The target is a DUF6968 domain-containing protein from Nocardia.

Target sequence: MIVTSAGSARSALIGSRKFDDRNGVPVTVEVDQPVYDDANGCWRCVWRIGGLGRGIEPFDGFGLGEDSMEALMYALWGVEAVLSAPRNDPPVTRHGTTDLGLPRNSTPPLSDEYRNLFEGMLPPHE

Starting minibinder sequence: MSKMARIVKDYLNKVLENAIKDPEKRLKTPLDGPILNPIQYIMFEVDDYSNEQIKRAIKVLKELLKKPEVIEDVKEAIRLTIELLEETLKENQ

Computed backbone of the complex, before any changes:
Amino acid sequence: MIVTSAGSARSALIGSRKFDDRNGVPVTVEVDQPVYDDANGCWRCVWRIGGLGRGIEPFDGFGLGEDSMEALMYALWGVEAVLSAPRNDPPVTRHGTTDLGLPRNSTPPLSDEYRNLFEGMLPPHE
Amino acid sequence: MSKMARIVKDYLNKVLENAIKDPEKRLKTPLDGPILNPIQYIMFEVDDYSNEQIKRAIKVLKELLKKPEVIEDVKEAIRLTIELLEETLKENQ
């Protein structure tokens, strides 16, 4: 059984990645299968980060979307944003570089209805 | 993570838990769920926002508060996020 921060029923793990050890501890990511969450009226993809050391335990989050692909993309985008944050010192690396092999922030899957409203809340592209 | 960012994070988890536990608190529109994605991003990364980005985010969040289709639990998440952004602006002075 995979434990989640919410203590609710969990999705099956579908992906994981180990990053370089940092301060003597491996940095890890787990991402669960997106599932349609009837209670939330949308798809949800849960992720967990281990070993990052930012004083957040459990260090987890989610991506929510209109479909499973969108939820997955938001989850991976959130993980990339956290791992790449300038406040991580030393930076997280993979194979000795800060190229973590994760999708970078792009203007993804907001419905057309709200794209313009949300544009200013997303980090700049570059 | 700042104290206010931790409050936002804890509240996002509470919104999802409440939606599961209480039928009256279910996310009821396609808007309620999608709002939580950028809120999560803001609470993780606000220290890297410029003051102009912070001001723009506050403006958008205030417009979302006006939408009657957004449920109260999501509106409260929005209010807490505005507080986080306003505190960050104040600290940047």
């Amino acid at each position: 059984m995979i434990v989640t921060s919410a203590g609710s029923a969990r999705s099956a793990l579908i992906g994981s990645r180990k990053f370089d050890d940092r301060n003597g501890v491996p940095v890890t990511v787990e991402v669960d299968q997106p599932v349609y969450d009837d209670a939330n009226g949308c798809w949800r993809c849960v992720w967990r980060i281990g070993g990052l050391g930012r004083g957040i335990e459990p260090f987890d989050g989610f991506g929510l979307g209109e479909d499973s692909m969108e939820a997955l993309m938001y989850a991976l985008w959130g993980v990339e944003a956290v791992l790449s944050a300038p406040r991580n010192d030393p930076p997280v690396t993979r194979h000795g570089t800060t190229d973590l092999g994760l999708p970078r922030n792009s203007t993804p899957p907001l419905s057309d209805e709200y794209r313009n409203l949300f544009e200013g809340m997303l980090p700049p592209h570059e | 993570m700042s104290k206010m960012a931790r409050i936002v994070k804890d509240y996002l988890n509470k919104v999802l838990e409440n939606a599961i536990k209480d039928p009256e608190k279910r996310l009821k529109t396609p808007l309620d769920g999608p709002i939580l994605n950028p809120i999560q991003y803001i609470m993780f990364e606000v220290d890297d926002y410029s003051n102009e980005q912070i001001k723009r985010a506050i403006k958008v969040l205030k417009e979302l508060l006006k939408k009657p289709e957004v449920i109260e639990d999501v509106k409260e998440a929005i209010r807490l996020t505005i507080e986080l952004l306003e505190e960050t602006l104040k600290e940047n002075q």

Every structure and every effect on binding described here comes from computation, not experiment.

## Mutant 1

Problem: If you try M1->Y and R26->L in the binder, what outcome do you anticipate?

Solution: A large predicted decline from the starting design, which remains the baseline. Both positions lie in loops, M1 against target I56 and R26 against target A39. The mutant cannot be placed reliably on the target, so its contacts are unknown, and neither substitution can be blamed alone.

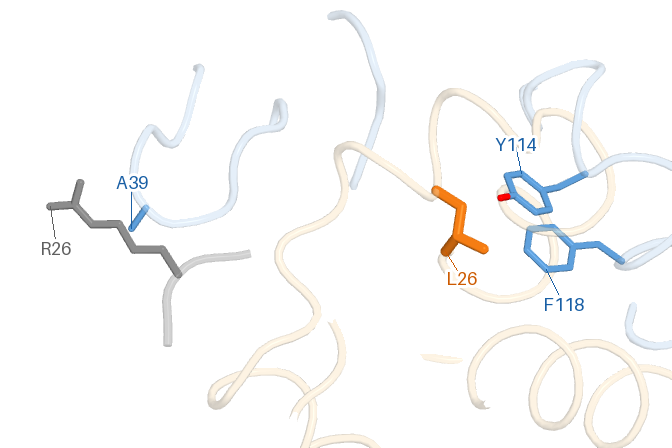
R26->L is overlaid on the baseline pose with target A39, Y114 and F118, the old side chain in gray, the new in orange and the target's residues in blue. Throughout, dashed lines are the polar contacts of just the one model drawn; the text goes by what most predictions agree on, which may be fewer bonds.

## Mutant 2

Problem: Could R26->V and V60->I give the binder a tighter hold on the target?

Solution: No, a looser hold is predicted. Loop residue R26 meets target A39, while V60 in helix 3 rests on target L117 and M121. Isoleucine may crowd that spot, or the loss of arginine may matter, but the modelled complex is too uncertain to tell.

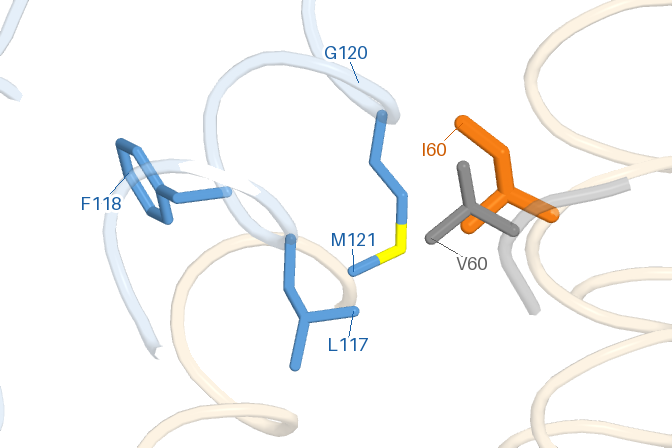
V60->I is shown with target L117, F118, G120 and M121.

## Mutant 3

Problem: Should the binder substitution L36->F go into an affinity-maturation round?

Solution: No; it is predicted to undermine binding. L36 in helix 2 lies against target L64, and the mutant has no dependable bound arrangement. Since phenylalanine is also hydrophobic, the trouble may be its larger, flatter shape.

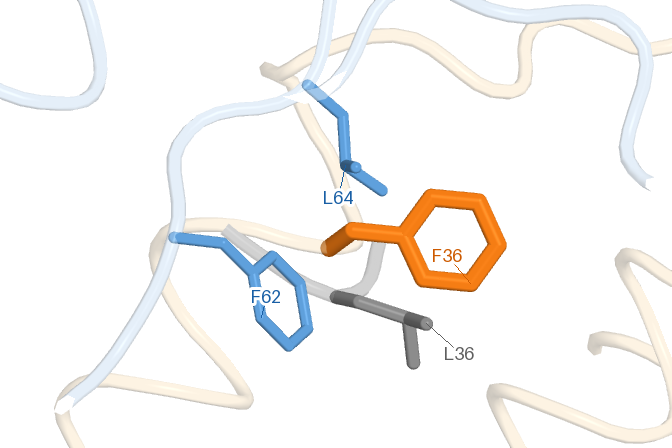
L36->F is shown with target F62 and L64.

## Mutant 4

Problem: Thinking about E17->M and E45->Y for the binder. Worth it?

Solution: Probably not; binding is predicted to fall. E17 in helix 1 has no lasting contact with the target, and E45 in helix 2 only grazes target A81, V82 and A85. These sparse contacts do not explain the loss, and the mutant's placement is uncertain.

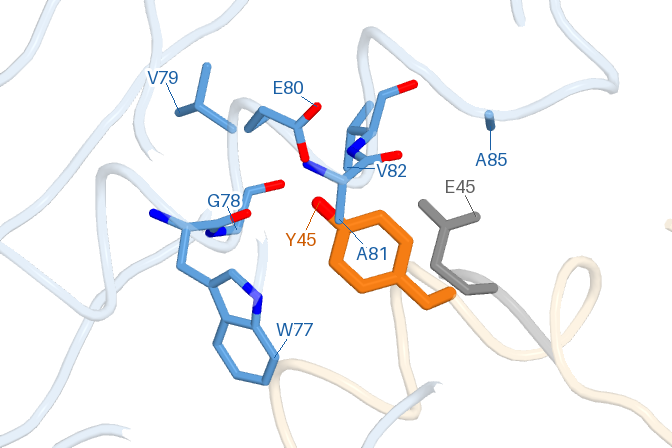
E45->Y is overlaid on the baseline pose with target W77, A81, V82 and A85.

## Mutant 5

Problem: Suppose someone swaps R6->E and E17->I into the binder. Is that an upgrade for binding?

Solution: No, a predicted downgrade. Both sit in helix 1, where R6 brushes target G55 and E17 has no regular partner on the target. Altered surface charge could play a part, but no trustworthy complex emerges to show a cause.

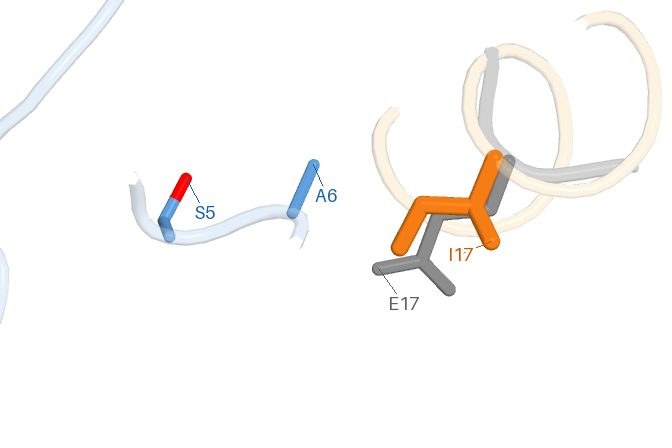
E17->I is overlaid on the baseline pose with target S5 and A6.

## Mutant 6

Problem: What do you expect for binding if you try E45->R in the binder?

Solution: A large predicted improvement. Where glutamate in helix 2 only skims target A81, V82 and A85, arginine settles against A81 and A85 and hydrogen-bonds to target S84. Its long stem probably covers the small alanines while its tip reaches the serine. Binder M1 loses contact with target I56, but E45->R joins the baseline.

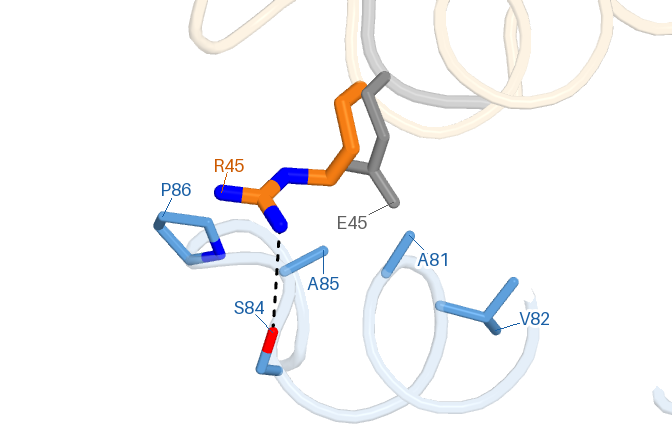
E45->R is shown with target A81, V82, S84, A85 and P86.

## Mutant 7

Problem: Could N37->I and L61->F tighten the binder's grip?

Solution: No, the predicted grip is far looser. N37 in helix 2 hydrogen-bonds to the backbone of target L64 and touches both that residue and target Y74, while L61 in helix 3 meets target M121. Isoleucine's side chain cannot make that bond, and phenylalanine may crowd the methionine. Either could contribute, but the mutant gives no reliable complex to inspect.

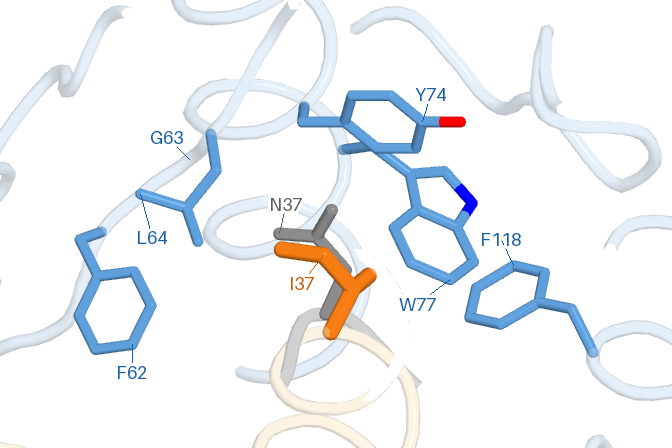
N37->I is shown with target F62, L64, Y74 and W77.

## Mutant 8

Problem: Does G33->R in the binder belong in an affinity-maturation round?

Solution: Yes; it is predicted to boost binding. Glycine in helix 2 hardly reaches target L64, whereas arginine lies along target C42, L64, G65 and E66. A long side chain seems to fill space that glycine leaves empty. Elsewhere, the binder's backbone gains a hydrogen bond from L16 to target N40 and loses one from P30 to target Y114. G33->R is carried forward.

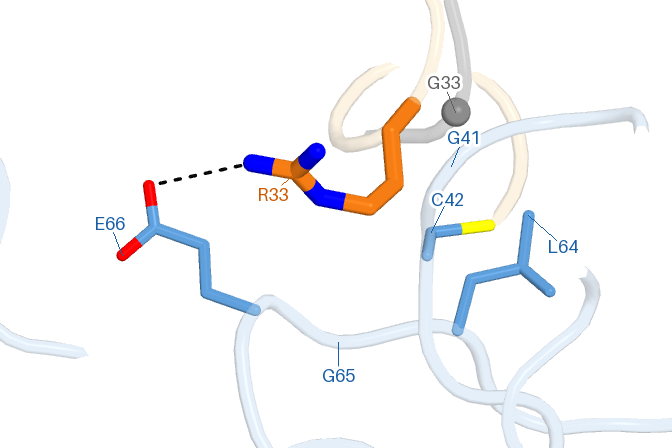
G33->R is shown with target C42, L64, G65 and E66.

## Mutant 9

Problem: Considering P38->F for the binder. Is it worthwhile?

Solution: Probably, yes. A gain in binding is predicted. Proline in helix 2 touches target F118 and M121; phenylalanine keeps both and adds target W77, P108 and L122. The ring likely fills this hydrophobic hollow more completely, and removing proline may also help the helix. Binder R45 gives up its hydrogen bond to target S84, yet P38->F enters the baseline.

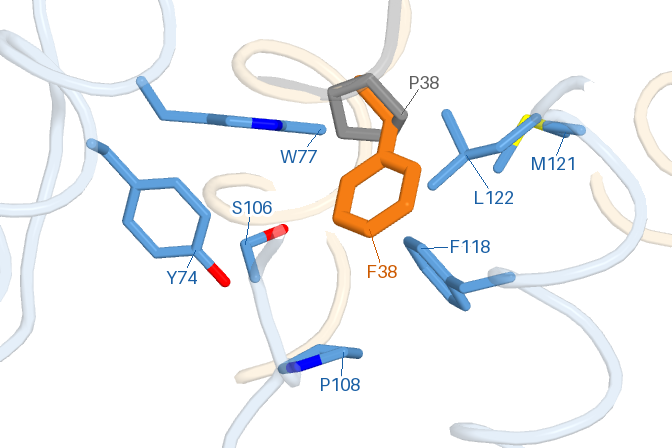
P38->F is shown with target W77, P108, F118, M121 and L122.

## Mutant 10

Problem: Suppose the binder takes on A57->L. Does that count as an upgrade?

Solution: No, it is modelled as a downgrade. Alanine in helix 3 sits against target M121, but the larger leucine scarcely touches it. Binder L61 also loses target M121, and binder V60 loses target G120, which suggests that the extra bulk nudges the helix away. A57 stays.

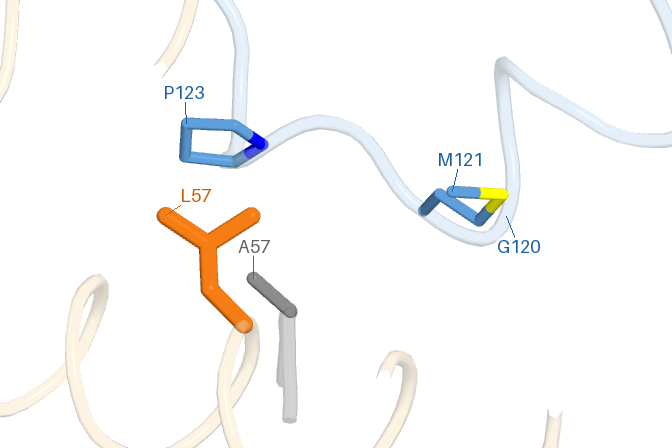
A57->L is shown with target G120, M121 and P123.

## Mutant 11

Problem: If you put N37->D and Q40->A into the binder, how do you expect binding to respond?

Solution: With a steep predicted decline. These helix 2 amides hydrogen-bond to the backbone of a target strand, N37 at L64 and Q40 at F62. Neither new side chain can donate a hydrogen bond, and aspartate may bring a charge into a sheltered spot. That is a plausible cause, though the mutant's position is unresolved and the two effects cannot be separated.

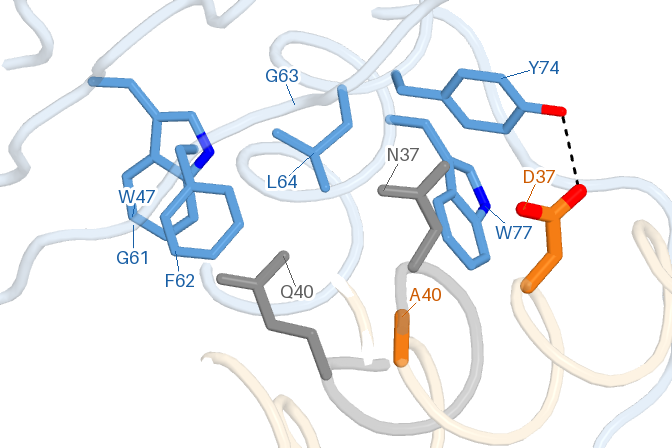
N37->D and Q40->A are shown with target G61, F62, G63, L64 and Y74.

## Mutant 12

Problem: Could P34->L and Q53->Y help the binder hold on more firmly?

Solution: Yes, a firmer hold is predicted. In helix 2, proline touches target P108 and F118, while leucine reaches target Y74, L110, Y114 and F118, a cluster that should suit a hydrophobic side chain. In helix 3, glutamine hydrogen-bonds to the target backbone at G120 and L122; tyrosine bonds at M121 instead and leans on target M121 and P124. Both substitutions join the baseline, with their separate contributions unknown.

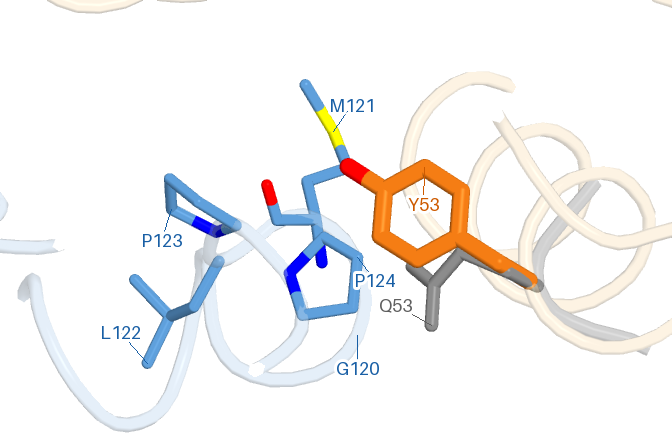
Q53->Y is shown with target G120, M121, L122, P123 and P124.

## Mutant 13

Problem: Should affinity maturation of the binder include R33->M?

Solution: Optional; predicted binding is about the same. In the current baseline, R33 in helix 2 lies along target L64, G65 and E66 and forms salt bridges with target E66 and E70. Methionine loses the bridges but covers the same stretch plus target C42, so coverage may matter more than charge. The baseline keeps R33.

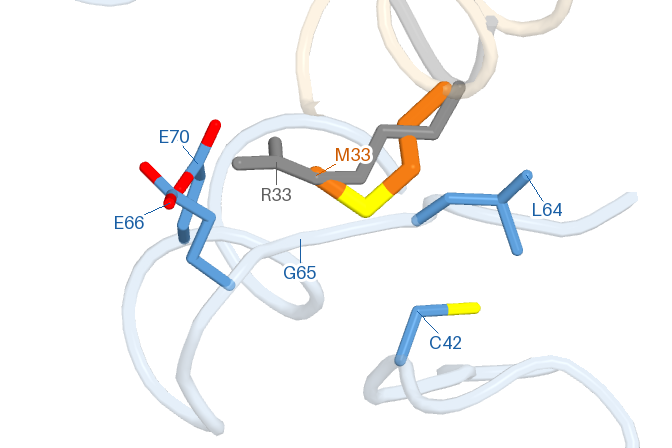
R33->M is shown with target C42, L64, G65, E66 and E70.

## Mutant 14

Problem: Weighing F44->H with R45->E for the binder. Worth a try?

Solution: Probably not; binding is predicted to fall sharply. F44 in helix 2 nestles among target W47, F59 and V82, and the more polar histidine loses F59. Glutamate next door keeps target A81 but loses A85, and binder K9 loses its salt bridge to target D60. Undoing the helpful E45->R likely explains some of the drop, so histidine's share is unclear.

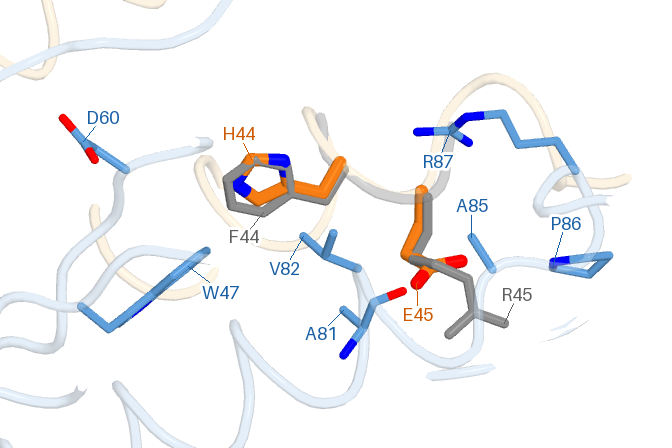
F44->H and R45->E are shown with target W47, A81, V82 and A85.

## Mutant 15

Problem: Say someone introduces D47->Y into the binder. Is binding upgraded?

Solution: No, the prediction is more of a wash. D47 in helix 2 rests against target R87 and hydrogen-bonds to it through the binder backbone, whereas tyrosine makes only glancing contact. This link to a target loop appears to contribute little. D47 remains in the baseline.

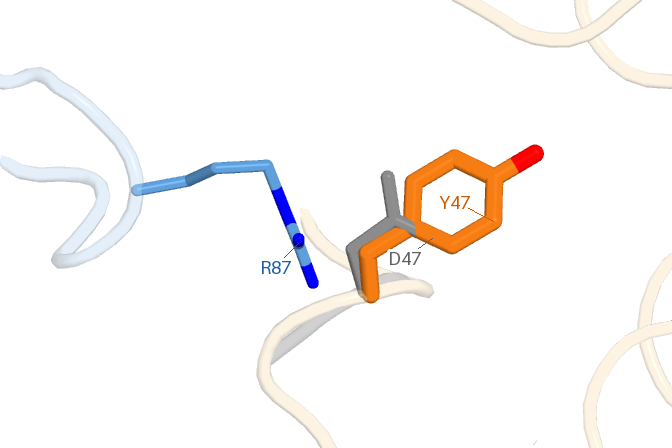
D47->Y is shown with target R87.

## Mutant 16

Problem: What outcome do you anticipate from K9->W in the binder?

Solution: Essentially no predicted change. Lysine in helix 1 forms a salt bridge with target D60, while tryptophan spreads over target D60, G61 and F62. The broader contact brings no evident benefit, and K9 stays.

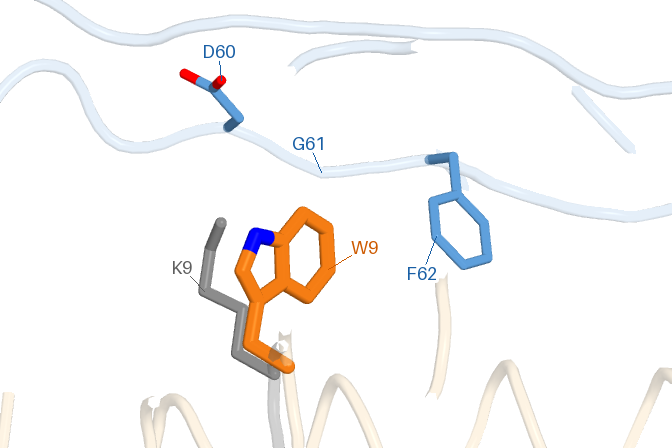
K9->W is shown with target D60, G61 and F62.

## Mutant 17

Problem: Could K9->L strengthen the binder's hold?

Solution: No, the computed hold stays similar. Leucine gives up the salt bridge to target D60 and finds no consistent partner. Together with the tryptophan result, this suggests that the helix 1 position bears little of the load. The baseline is unchanged.

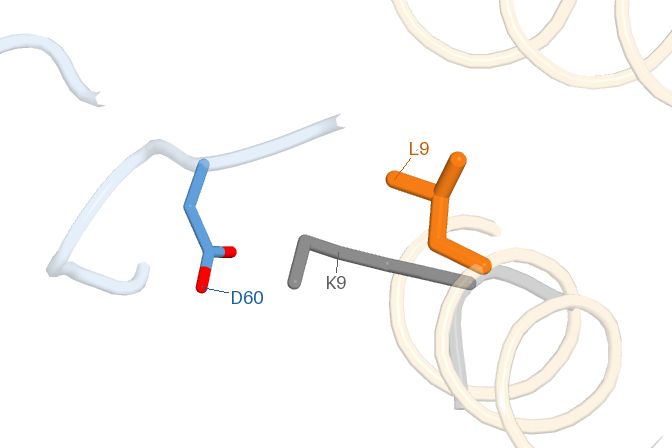
K9->L is shown with target D60.

## Mutant 18

Problem: Should F38->W go into the binder's affinity-maturation round?

Solution: No; it is expected to weaken binding. Both rings reach from helix 2 to target W77, F118, M121 and L122, but tryptophan loses phenylalanine's contacts with target T107 and L110. Binder P30 and L34 also let go of target Y114. The larger ring probably fits the hollow less well and disturbs its neighbours.

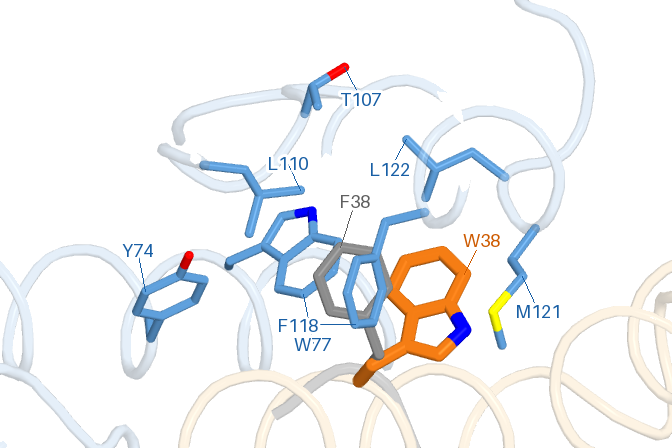
F38->W is shown with target W77, T107, L110, F118, M121 and L122.

## Mutant 19

Problem: Thinking about R33->K for the binder. Worth it?

Solution: Not for binding; no real change is expected. Like arginine, lysine extends from helix 2 across target L64 and forms a salt bridge with target E66. It loses target G65 and the bridge to E70 but picks up C42. Several long, flexible side chains appear to serve here, and R33 is retained.

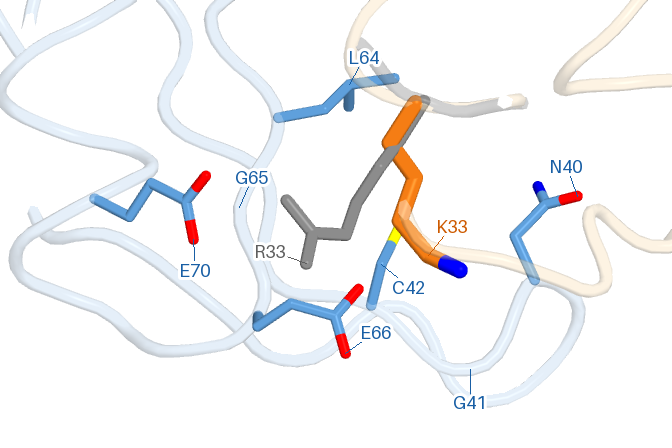
R33->K is shown with target C42, L64, G65, E66 and E70.

## What this target wants

The best design is mutant 12, which carries G33->R, P34->L, P38->F, E45->R and Q53->Y. It is predicted to bind far better than the start, and its interface is modelled with confidence.

Final sequence: MSKMARIVKDYLNKVLENAIKDPEKRLKTPLDRLILNFIQYIMFRVDDYSNEYIKRAIKVLKELLKKPEVIEDVKEAIRLTIELLEETLKENQ

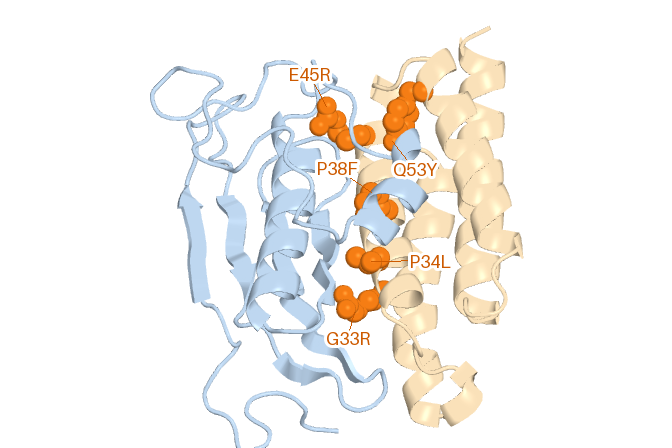
The whole final complex is shown with the target in pale blue, the binder in pale orange and the side chains that differ from the start as orange spheres.

The predictions favor an interface carried mainly by binder helix 2, with well-fitted hydrophobic side chains. F38 occupies the hollow lined by target W77, F118 and M121, L36 meets target L64, and F44 sits among target W47, F59 and V82. Binder L34, beside target Y74 and Y114, and Y53, beside target M121 and P124, are favored as a pair.

Between the hydrophobic patches, the models favor keeping the binder amides N37 and Q40, which hydrogen-bond to the backbone of the target strand. They also favor reach: arginine at binder position 45, over target A81 and A85, and arginine, lysine or methionine at position 33, along target L64 to E66. Binder positions 9 and 47 tolerate the replacements tried.

The predictions argue against extra bulk where the binder already seems to fit, as with L36->F, F38->W and A57->L, and against glutamate at position 45. Replacing N37, Q40 or F44 also looks risky, although that evidence comes only from paired substitutions.